# Substitutions in a nanobody against a grapevine DUF4219 protein

The target was a DUF4219 domain-containing protein from Vitis vinifera, possibly a single domain of it: MEPHQEGASIGRPPFLTGKNYSHWKVRMQYFLKMQSEKVWNAVEFGWSPPKVLDREGRPTHVIKPKLEWDRGDNEASENNARAMYSIFNAISTDEFRRIATCTSAKEAWDIL

The starting binder was a nanobody (VHH): EVQLVESGGGLVQAGGSLRLSCVASGIFSSINFMAWYRQPPGNERDWVATIFNKKIVTADSVKGRFTVSRDNAKNTLYLQMNSLEPEDTATYYCWDKLNYIWGQGTLVTVSS

Predicted complex (target, then binder):
Amino acid sequence: MEPHQEGASIGRPPFLTGKNYSHWKVRMQYFLKMQSEKVWNAVEFGWSPPKVLDREGRPTHVIKPKLEWDRGDNEASENNARAMYSIFNAISTDEFRRIATCTSAKEAWDIL
Amino acid sequence: EVQLVESGGGLVQAGGSLRLSCVASGIFSSINFMAWYRQPPGNERDWVATIFNKKIVTADSVKGRFTVSRDNAKNTLYLQMNSLEPEDTATYYCWDKLNYIWGQGTLVTVSS
């Protein structure tokens, strides 16, 4: 059964014990891929809020109002949120302080 | 669909206290992964605190003076601000890190 179909898709992520980040990252990568490749893509390639486009289709510096997000925008944001939630749920309070200000899963991943 | 409304701001003398509220509403709203930010006049938005489930971290600049709490029944996040200083003057925002939603802010002015 595909995990994203029900809440069962969120098993407990591998918990970071001690300072063995590289070992934990391998296990976490597989955990995220099991949810979906798109969730892992949010970690690998990053995510940022969509920007308003100018008349030529180029992104401006203005973040698109949330009500104007299309299905793709919302899906990308949701995949980032799932990755973020998994990472934050897998760490201690000490590690939590290191990533507390992150807005993207890639940002959090790169710090750890 | 998710909305955040801050309240409780106002004018207060140095040494005083205020409690800010952030009410989350909407079908997918939650207060499990939230942050408080503030924007002093003429400055960039500064991180104040993050909450993820039972984990709470506050910025060093407000540690010991500001406390985050929540009321799950009211879907409300609180920021209790004690021993206020003029440097705490700012517009305070809550932010839903899962849904990427900001509130409109509530102004706190601390006079000498």
């Amino acid at each position: 059964m595909e995990p994203h179909q029900e809440g069962a898709s969120i098993g407990r992520p591998p918990f970071l014990t001690g300072k063995n980040y590289s070992h934990w990252k391998v296990r976490m990568q597989y955990f995220l891929k099991m949810q979906s490749e798109k969730v892992w893509n949010a970690v690998e390639f990053g995510w940022s809020p969509p920007k308003v486009l100018d008349r030529e289709g180029r992104p401006t510096h203005v973040i698109k109002p949330k009500l104007e997000w299309d299905r793709g925008d919302n899906e990308a944001s949701e995949n980032n949120a799932r990755a973020m939630y998994s990472i934050f749920n897998a760490i201690s309070t000490d590690e939590f302080r290191r990533i507390a200000t992150c807005t993207s899963a890639k940002e959090a991943w790169d710090i750890l | 669909e998710v909305q955040l409304v801050e309240s409780g701001g106002g004018l207060v003398q140095a040494g005083g206290s205020l409690r800010l509220s952030c009410v989350a509403s909407g079908i997918f709203s939650s207060i499990n992964f939230m942050a408080w930010y503030r924007q002093p006049p003429g400055n960039e938005r500064d991180w104040v605190a993050t909450i993820f489930n039972k984990k709470i971290v506050t910025a060093d600049s407000v540690k010991g003076r500001f406390t985050v709490s929540r009321d799950n029944a009211k879907n409300t996040l609180y920021l209790q601000m004690n021993s206020l200083e003029p440097e705490d003057t700012a517009t305070y925002y809550c932010w839903d890190k899962l849904n990427y939603i900001w509130g409109q802010g509530t102004l706190v002015t601390v006079s000498s």

Residues are numbered sequentially along each chain, not by an antibody scheme. All structures and binding changes were computed rather than measured, reflecting how a predictive model judged each variant's interface.

The site included the target's helical residues Met84, Tyr85, Phe88, Phe96 and Arg97, engaged mainly by the binder's CDR1 and CDR2 loops. CDR3 reached target Lys66 and a cluster formed by target Trp47, Pro49 and Trp69. The target loop from Ala100 to Thr103 met CDR2, CDR3 and the framework. Each design was built on and compared with the best so far, called the baseline.

## Lys55 to Met

Changing Lys55 to Met in CDR2 was predicted to strengthen binding. Lysine had hydrogen-bonded to the backbone of target Phe88 and Ile91 while lying against Phe96. Methionine gave up those bonds and rested against target Ser92, Thr93 and Phe96, while binder Thr58 lost its backbone bond to target Arg97. Removing a partly buried charge may have outweighed these losses. This design became the baseline.

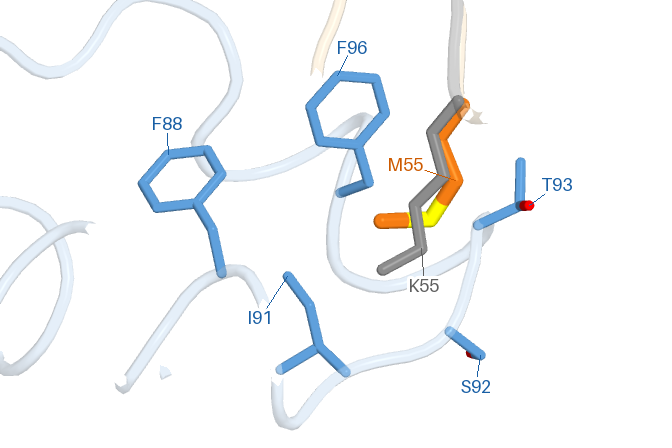
Lys55 to Met, with the old side chain gray, the new one orange, and target Phe88, Ile91, Ser92, Thr93 and Phe96 blue. Each close-up shows one of several predicted models, with close polar atoms joined by dashes; the description keeps to bonds found in a majority of the models.

## Asn99 to Arg

Asn99 to Arg in CDR3 left predicted binding about the same, and the baseline stood. Both residues bonded to target Lys66 through their own backbone, an interaction that needs no particular side chain. Binder Leu98 gained contact with target Ala81, without evident benefit.

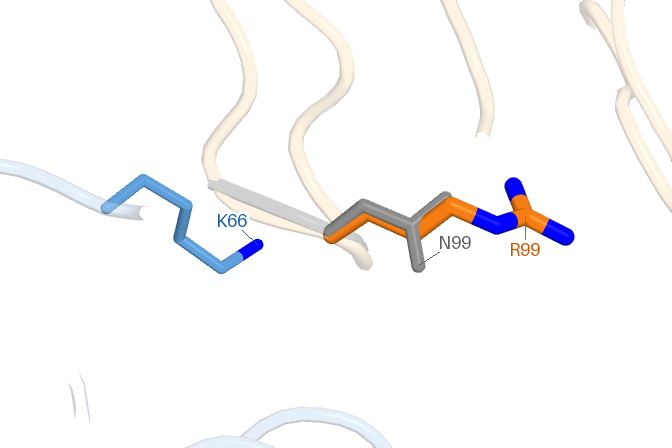
Asn99 to Arg beside target Lys66.

## Trp95 to Thr

The predicted effect of Trp95 to Thr was neutral, and it was not kept. The CDR3 tryptophan had leaned on target Thr103, whereas threonine made no consistent contact. That interaction may have mattered little, or new contacts from binder Asn53 to target Asn89 and binder Leu98 to target Ala81 may have compensated.

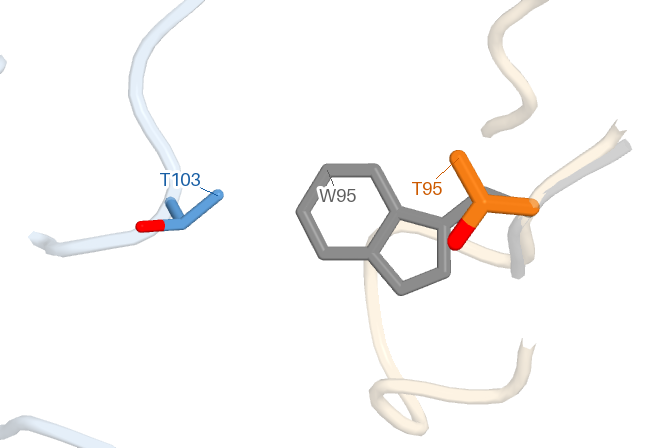
Trp95 to Thr near target Thr103.

## Tyr100 to Arg

Tyr100 to Arg was predicted to weaken binding greatly. The CDR3 tyrosine had nestled against target Trp47, Pro49 and Trp69, while arginine made only a backbone hydrogen bond to target Lys66. Binder Trp95 and Leu98 also lost their respective contacts with target Thr103 and Tyr85. A flexible, charged chain was probably a poor replacement for a ring among these nonpolar surfaces.

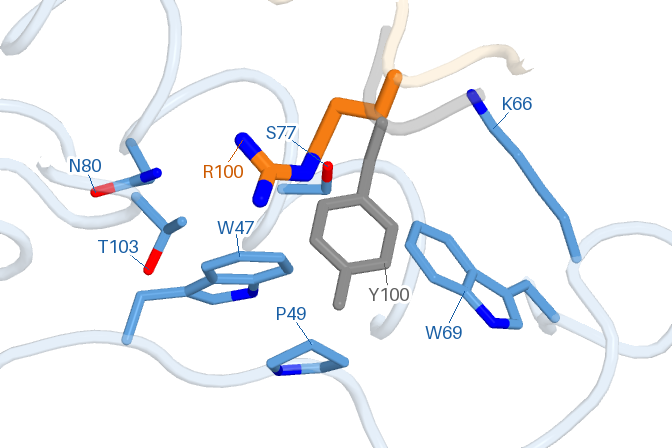
Tyr100 to Arg among target Trp47, Pro49, Lys66 and Trp69.

## Phe33 to Leu, Ile56 to Thr, Val57 to Ala and Asn99 to Arg

Together, these substitutions were predicted to improve binding, and all four entered the baseline. In CDR1, Leu33 kept phenylalanine's contact with target Phe88 but not Met84. In CDR2, the smaller Ala57 still met target Phe96 and Arg97, and position 56 remained peripheral. Arg99 preserved the backbone bond to target Lys66, and binder Leu98 gained contact with target Ala81. Smaller side chains may have eased the fit, but no single substitution could be credited.

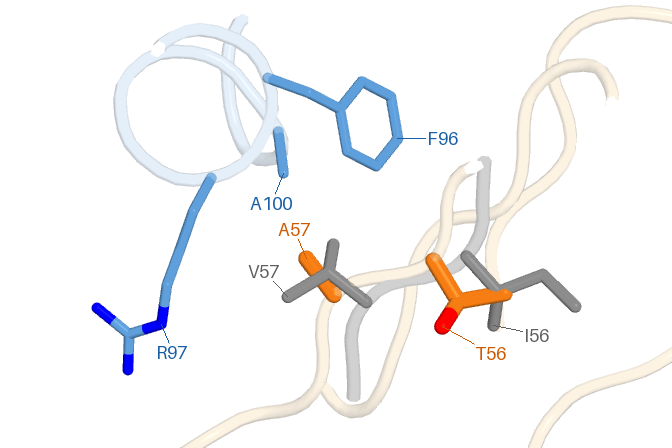
Val57 to Ala and Ile56 to Thr near target Phe96, Arg97 and Ala100.

## Ser30 to Asn

Ser30 to Asn made no appreciable difference to predicted binding and was not retained. Neither residue at this CDR1 position consistently reached the target.

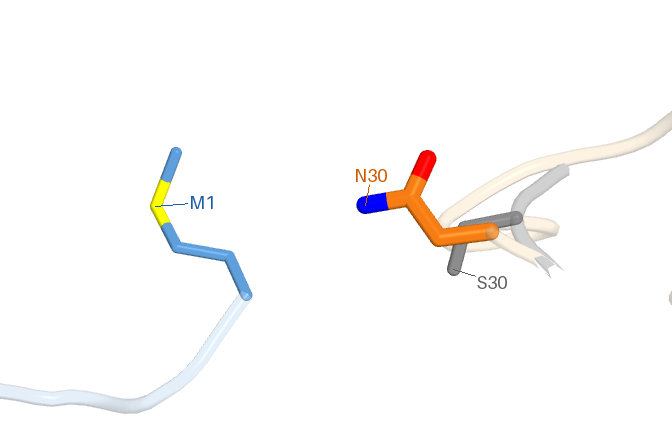
Ser30 to Asn, shown with target Met1.

## Leu33 to Phe, Leu98 to Asn, Arg99 to Phe and Tyr100 to Phe

This design was expected to be a much weaker binder. Polar Asn98 largely lost leucine's contacts with target Ala81 and Tyr85. Phe100 stayed against target Trp47, Pro49 and Trp69 but lost Ile63, which tyrosine reached in the baseline. Phe99 kept the backbone bond, Phe33 added target Met84 and Tyr85, and binder Asn32 gained a hydrogen bond to that tyrosine. The CDR3 losses plausibly outweighed the CDR1 gains.

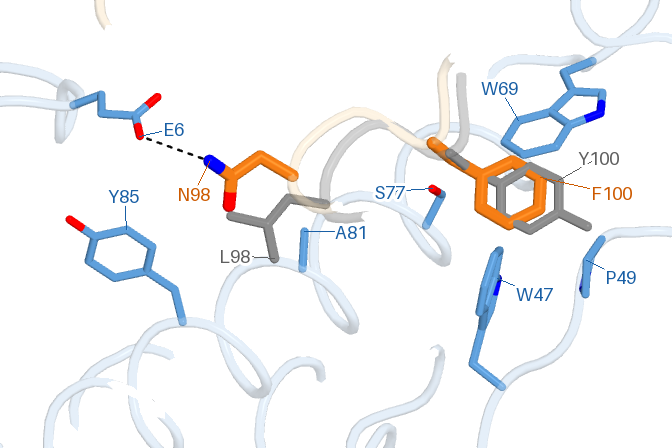
Tyr100 to Phe and Leu98 to Asn with target Trp47, Pro49, Trp69, Ala81 and Tyr85.

## Asn32 to Leu

With Asn32 to Leu in CDR1, predicted binding held steady, as did the baseline. Leucine settled against target Tyr85, which asparagine had only grazed, so added contact did not guarantee a gain.

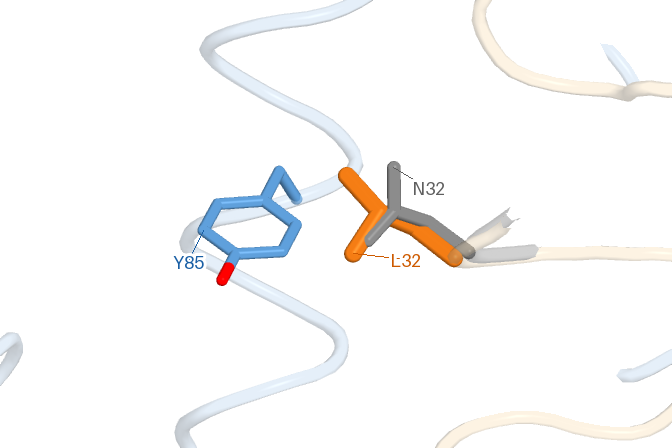
Asn32 to Leu beside target Tyr85.

## Ile31 to Leu, Met55 to Arg, Lys97 to Leu and Arg99 to Leu

The predicted effect of this combination was strongly negative. Arg55 hydrogen-bonded to the backbone of target Phe88, Ile91 and Ser92, but restored a positive charge beside Phe96. Leu97 lost lysine's bond to the backbone of target Cys102. Position 31 stayed out of contact, and position 99 kept its backbone bond. A penalty for charge at 55 would fit the earlier lysine result, although this design did not isolate it.

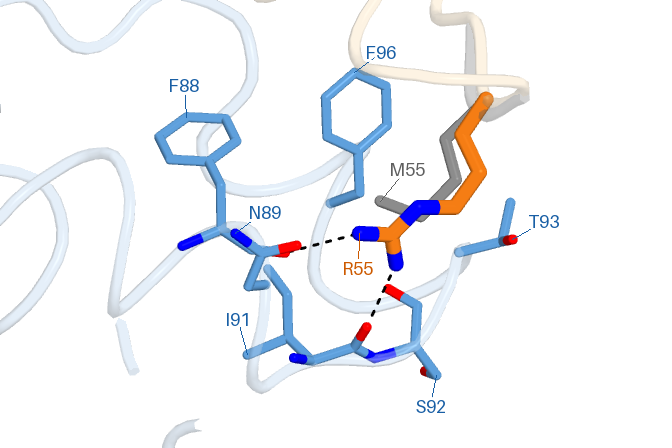
Met55 to Arg near target Phe88, Ile91, Ser92, Thr93 and Phe96.

## Leu98 to Ile

Leu98 to Ile was predicted to impair binding. Leucine had fitted against Ala81 and Tyr85, a turn apart on a target helix, whereas isoleucine only skimmed them. Since these side chains share size and nonpolar character, the cause was probably shape: isoleucine branches closer to the backbone.

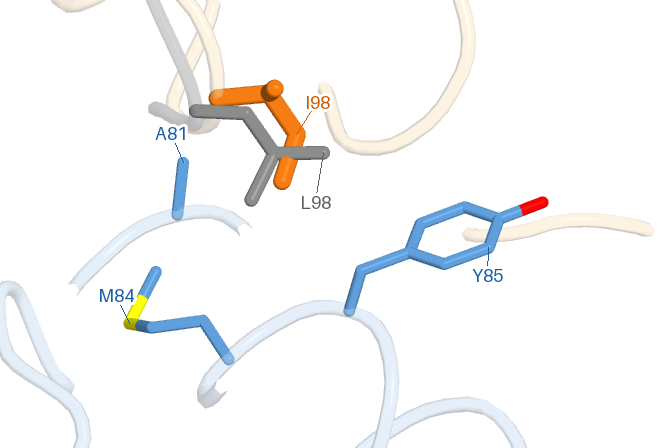
Leu98 to Ile beside target Ala81, Met84 and Tyr85.

## Asn32 to Gly, Ile51 to Tyr, Phe52 to Ser and Leu98 to Pro

These substitutions were predicted to weaken binding severely. The binder could not be placed reliably, so its new contacts were unknown. Serine removed the CDR2 ring that had lain against target Tyr85, Phe88, Asn89 and Phe96, a plausible cause. Glycine and proline could also have disturbed their loops.

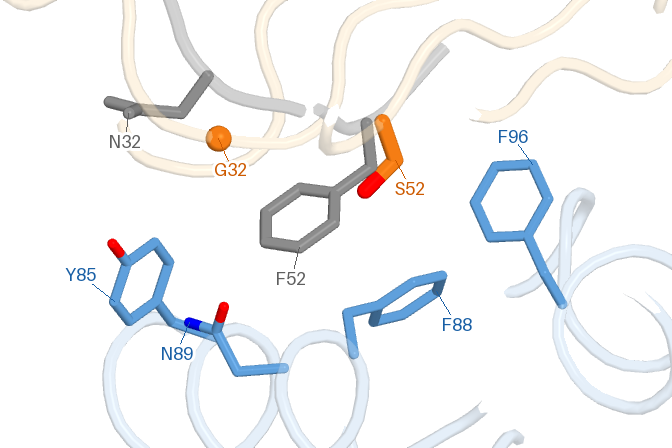
Phe52 to Ser and Asn32 to Gly, overlaid on the baseline pose, with target Tyr85, Phe88, Asn89 and Phe96.

## Thr50 to Ile, Asn53 to Leu, Thr56 to Ile and Leu98 to Ala

This design was expected to bind about as well as the baseline and did not replace it. Ile50 lost threonine's contact with target Phe96 and its bond to the Ala100 backbone, but reached Thr101. Ala98 only brushed the target helix. New hydrogen bonds, from the Ile56 backbone to target Arg97 and from binder Lys97 to the backbone of target Ala100, may have offset the losses.

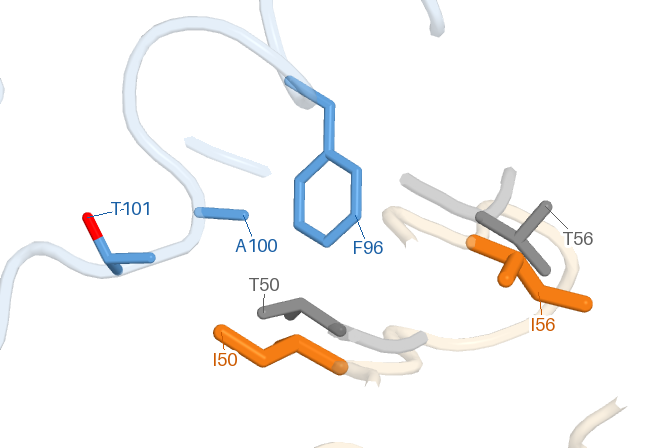
Thr50 to Ile and Thr56 to Ile near target Phe96, Ala100 and Thr101.

## Ile31 to Leu, Lys54 to Asp, Ala57 to Ser and Lys97 to Ile

Predicted binding was essentially unchanged by this set, which was not carried forward. Positions 31 and 54 stayed off the interface, and the small Ser57 preserved alanine's contacts. Ile97 exchanged the bond to target Cys102 for nonpolar contact with target Met84, which binder Leu98 also reached. That bond thus seemed replaceable here.

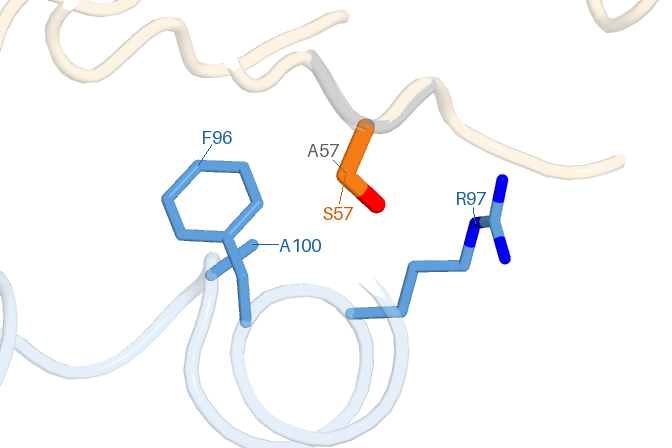
Ala57 to Ser beside target Phe96, Arg97 and Ala100.

## Met55 to Asn

Met55 to Asn had a neutral predicted effect, so methionine stayed. Asparagine lost contact with target Ser92, hydrogen-bonded to Thr93 and remained against Phe96. Tolerance of this polar residue suggested that being uncharged mattered more here than being hydrophobic.

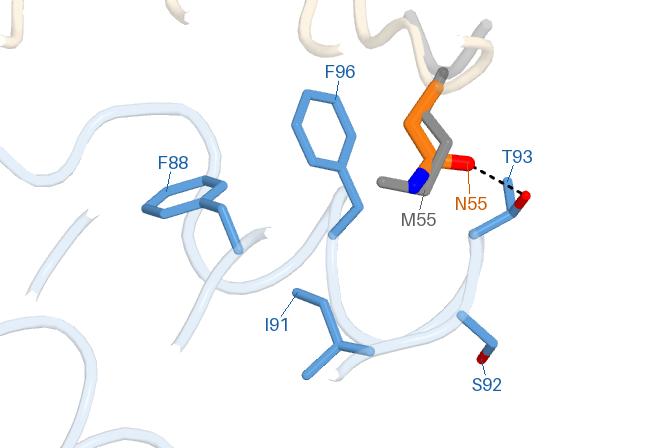
Met55 to Asn near target Ser92, Thr93 and Phe96.

## Asn32 to Arg

Asn32 to Arg was predicted neither to strengthen nor to weaken binding, leaving the baseline in place. Like leucine, arginine made fuller contact with target Tyr85 than asparagine had, again without benefit.

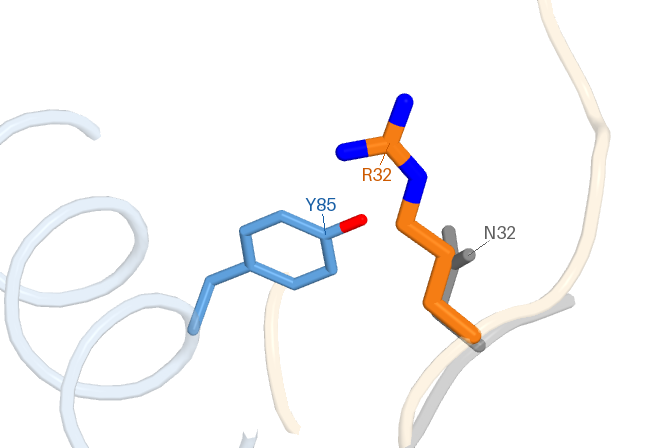
Asn32 to Arg beside target Tyr85.

## Thr50 to Val, Phe52 to Ile, Ala57 to Phe and Tyr100 to Val

A far weaker binder was expected from these substitutions, and the modelled complex was too uncertain for contacts to be read. The design removed the rings at 52 and 100, deleted the hydroxyl at 50 and added bulk at 57. Losing both aromatic anchors was a likely, though unisolated, cause.

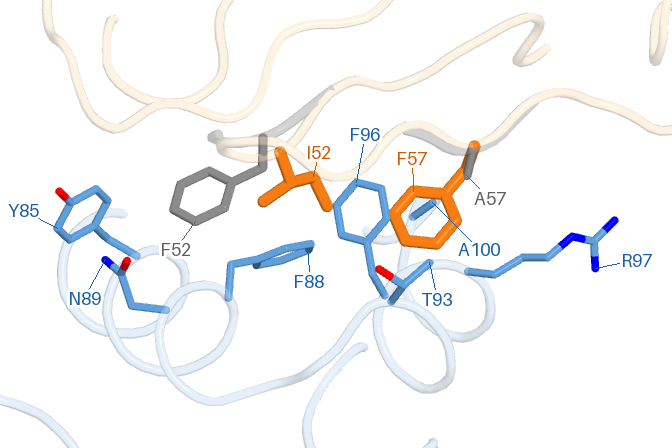
Phe52 to Ile and Ala57 to Phe, overlaid on the baseline pose, with target Tyr85, Phe88, Phe96 and Arg97.

## Asn32 to Thr, Leu33 to Ile, Leu98 to Ser and Ile101 to Leu

Here the predicted effect was negative. Ser98 lost target Tyr85 and scarcely reached Ala81, while positions 32 and 101 lost already marginal contacts. Ile33 added target Met84, and binder Ile31 and Lys97 also gained contacts. These apparently failed to compensate, perhaps because the nonpolar surface of Leu98 mattered more.

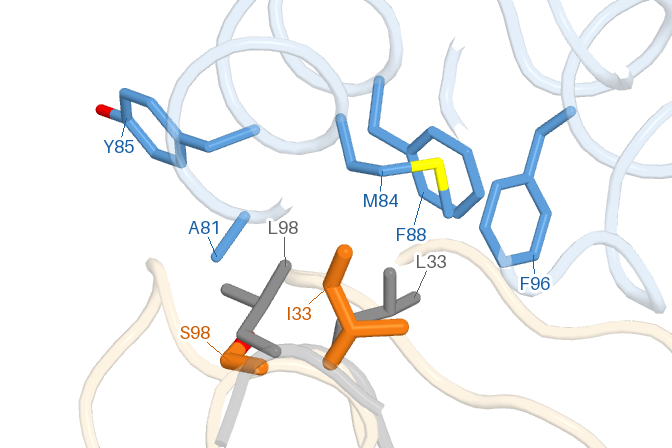
Leu33 to Ile and Leu98 to Ser near target Ala81, Met84, Tyr85 and Phe88.

## Phe52 to Ser, Thr56 to Tyr, Ala57 to Phe and Tyr100 to Gln

This combination was predicted to impair binding greatly, and no dependable binding arrangement emerged. Polar residues replaced the rings that had faced the target's two aromatic clusters. New rings at 56 and 57 were apparently no substitute, and may have added crowding.

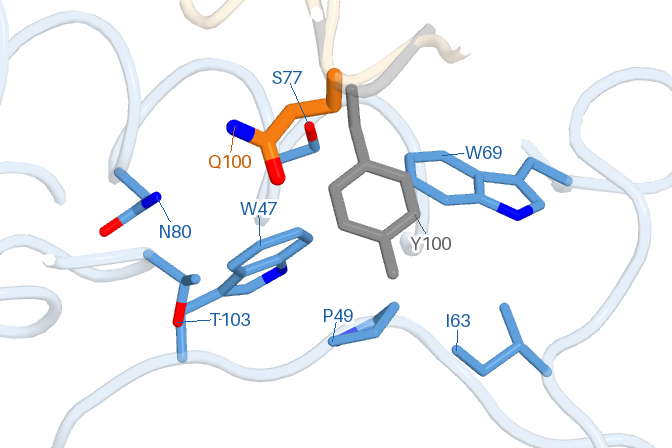
Tyr100 to Gln, overlaid on the baseline pose, with target Trp47, Pro49, Ile63 and Trp69.

## Thr50 to Leu, Phe52 to Val, Ala57 to Leu and Arg99 to Tyr

Binding was predicted to weaken sharply with these substitutions. Leu50 reached target Phe88 but lost the bond to Ala100, and Val52 no longer met target Asn89. Leu57 and Tyr99 kept their predecessors' contacts. Despite gains elsewhere, binder Met55 lost target Ser92 and Thr93, and binder Leu98 lost target Ala81. Shrinking position 52 while enlarging 50 and 57 may have spoiled the fit of CDR2.

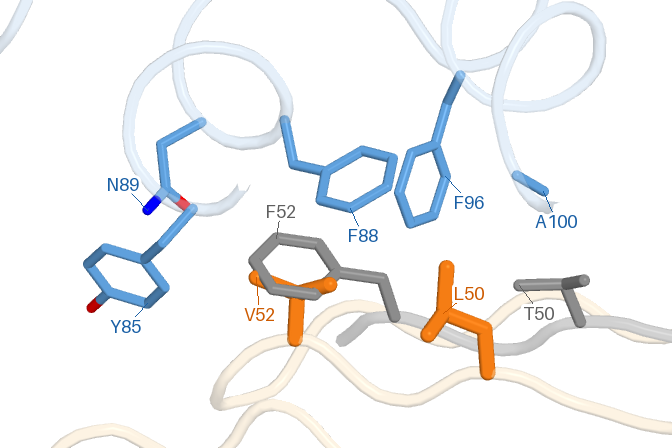
Phe52 to Val and Thr50 to Leu among target Tyr85, Phe88, Asn89, Phe96 and Ala100.

## What the predictions favored

The best design carried Lys55 to Met, Phe33 to Leu, Ile56 to Thr, Val57 to Ala and Asn99 to Arg. Its interface was modelled with confidence, and it was expected to be a much stronger binder than the starting nanobody.

Its sequence was: EVQLVESGGGLVQAGGSLRLSCVASGIFSSINLMAWYRQPPGNERDWVATIFNKMTATADSVKGRFTVSRDNAKNTLYLQMNSLEPEDTATYYCWDKLRYIWGQGTLVTVSS

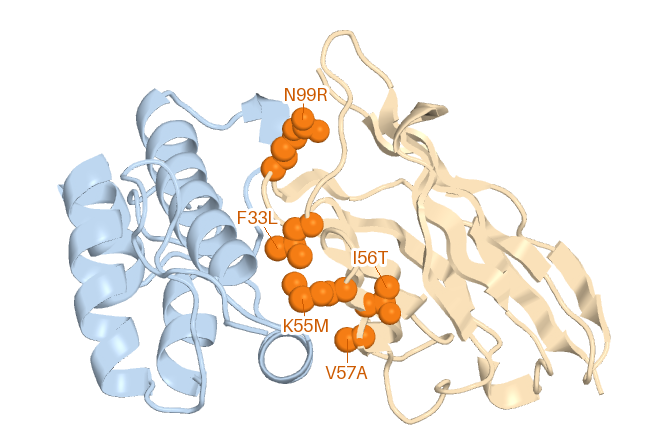
The final complex, with the target pale blue, the binder pale orange and side chains that differ from the start as orange spheres.

The predictions favored an aromatic binder residue at each of the target's aromatic clusters: Tyr100 against target Trp47, Pro49, Ile63 and Trp69, and Phe52 against target Tyr85, Phe88 and Phe96. Every design that replaced either fared far worse, although Phe52 was never changed alone. Leucine suited position 98, facing target Ala81 and Tyr85.

Around these anchors, they favored an uncharged residue at binder position 55, such as Met or Asn. Combined substitutions pointed less firmly to a small one at 57, such as Ala or Ser. Binder positions 30, 32, 95 and 99 tolerated the single substitutions tried.

The changes to avoid, by these predictions, were loss of either aromatic anchor, positive charge at 55, isoleucine and probably polar residues at 98, and possibly bulk at 57.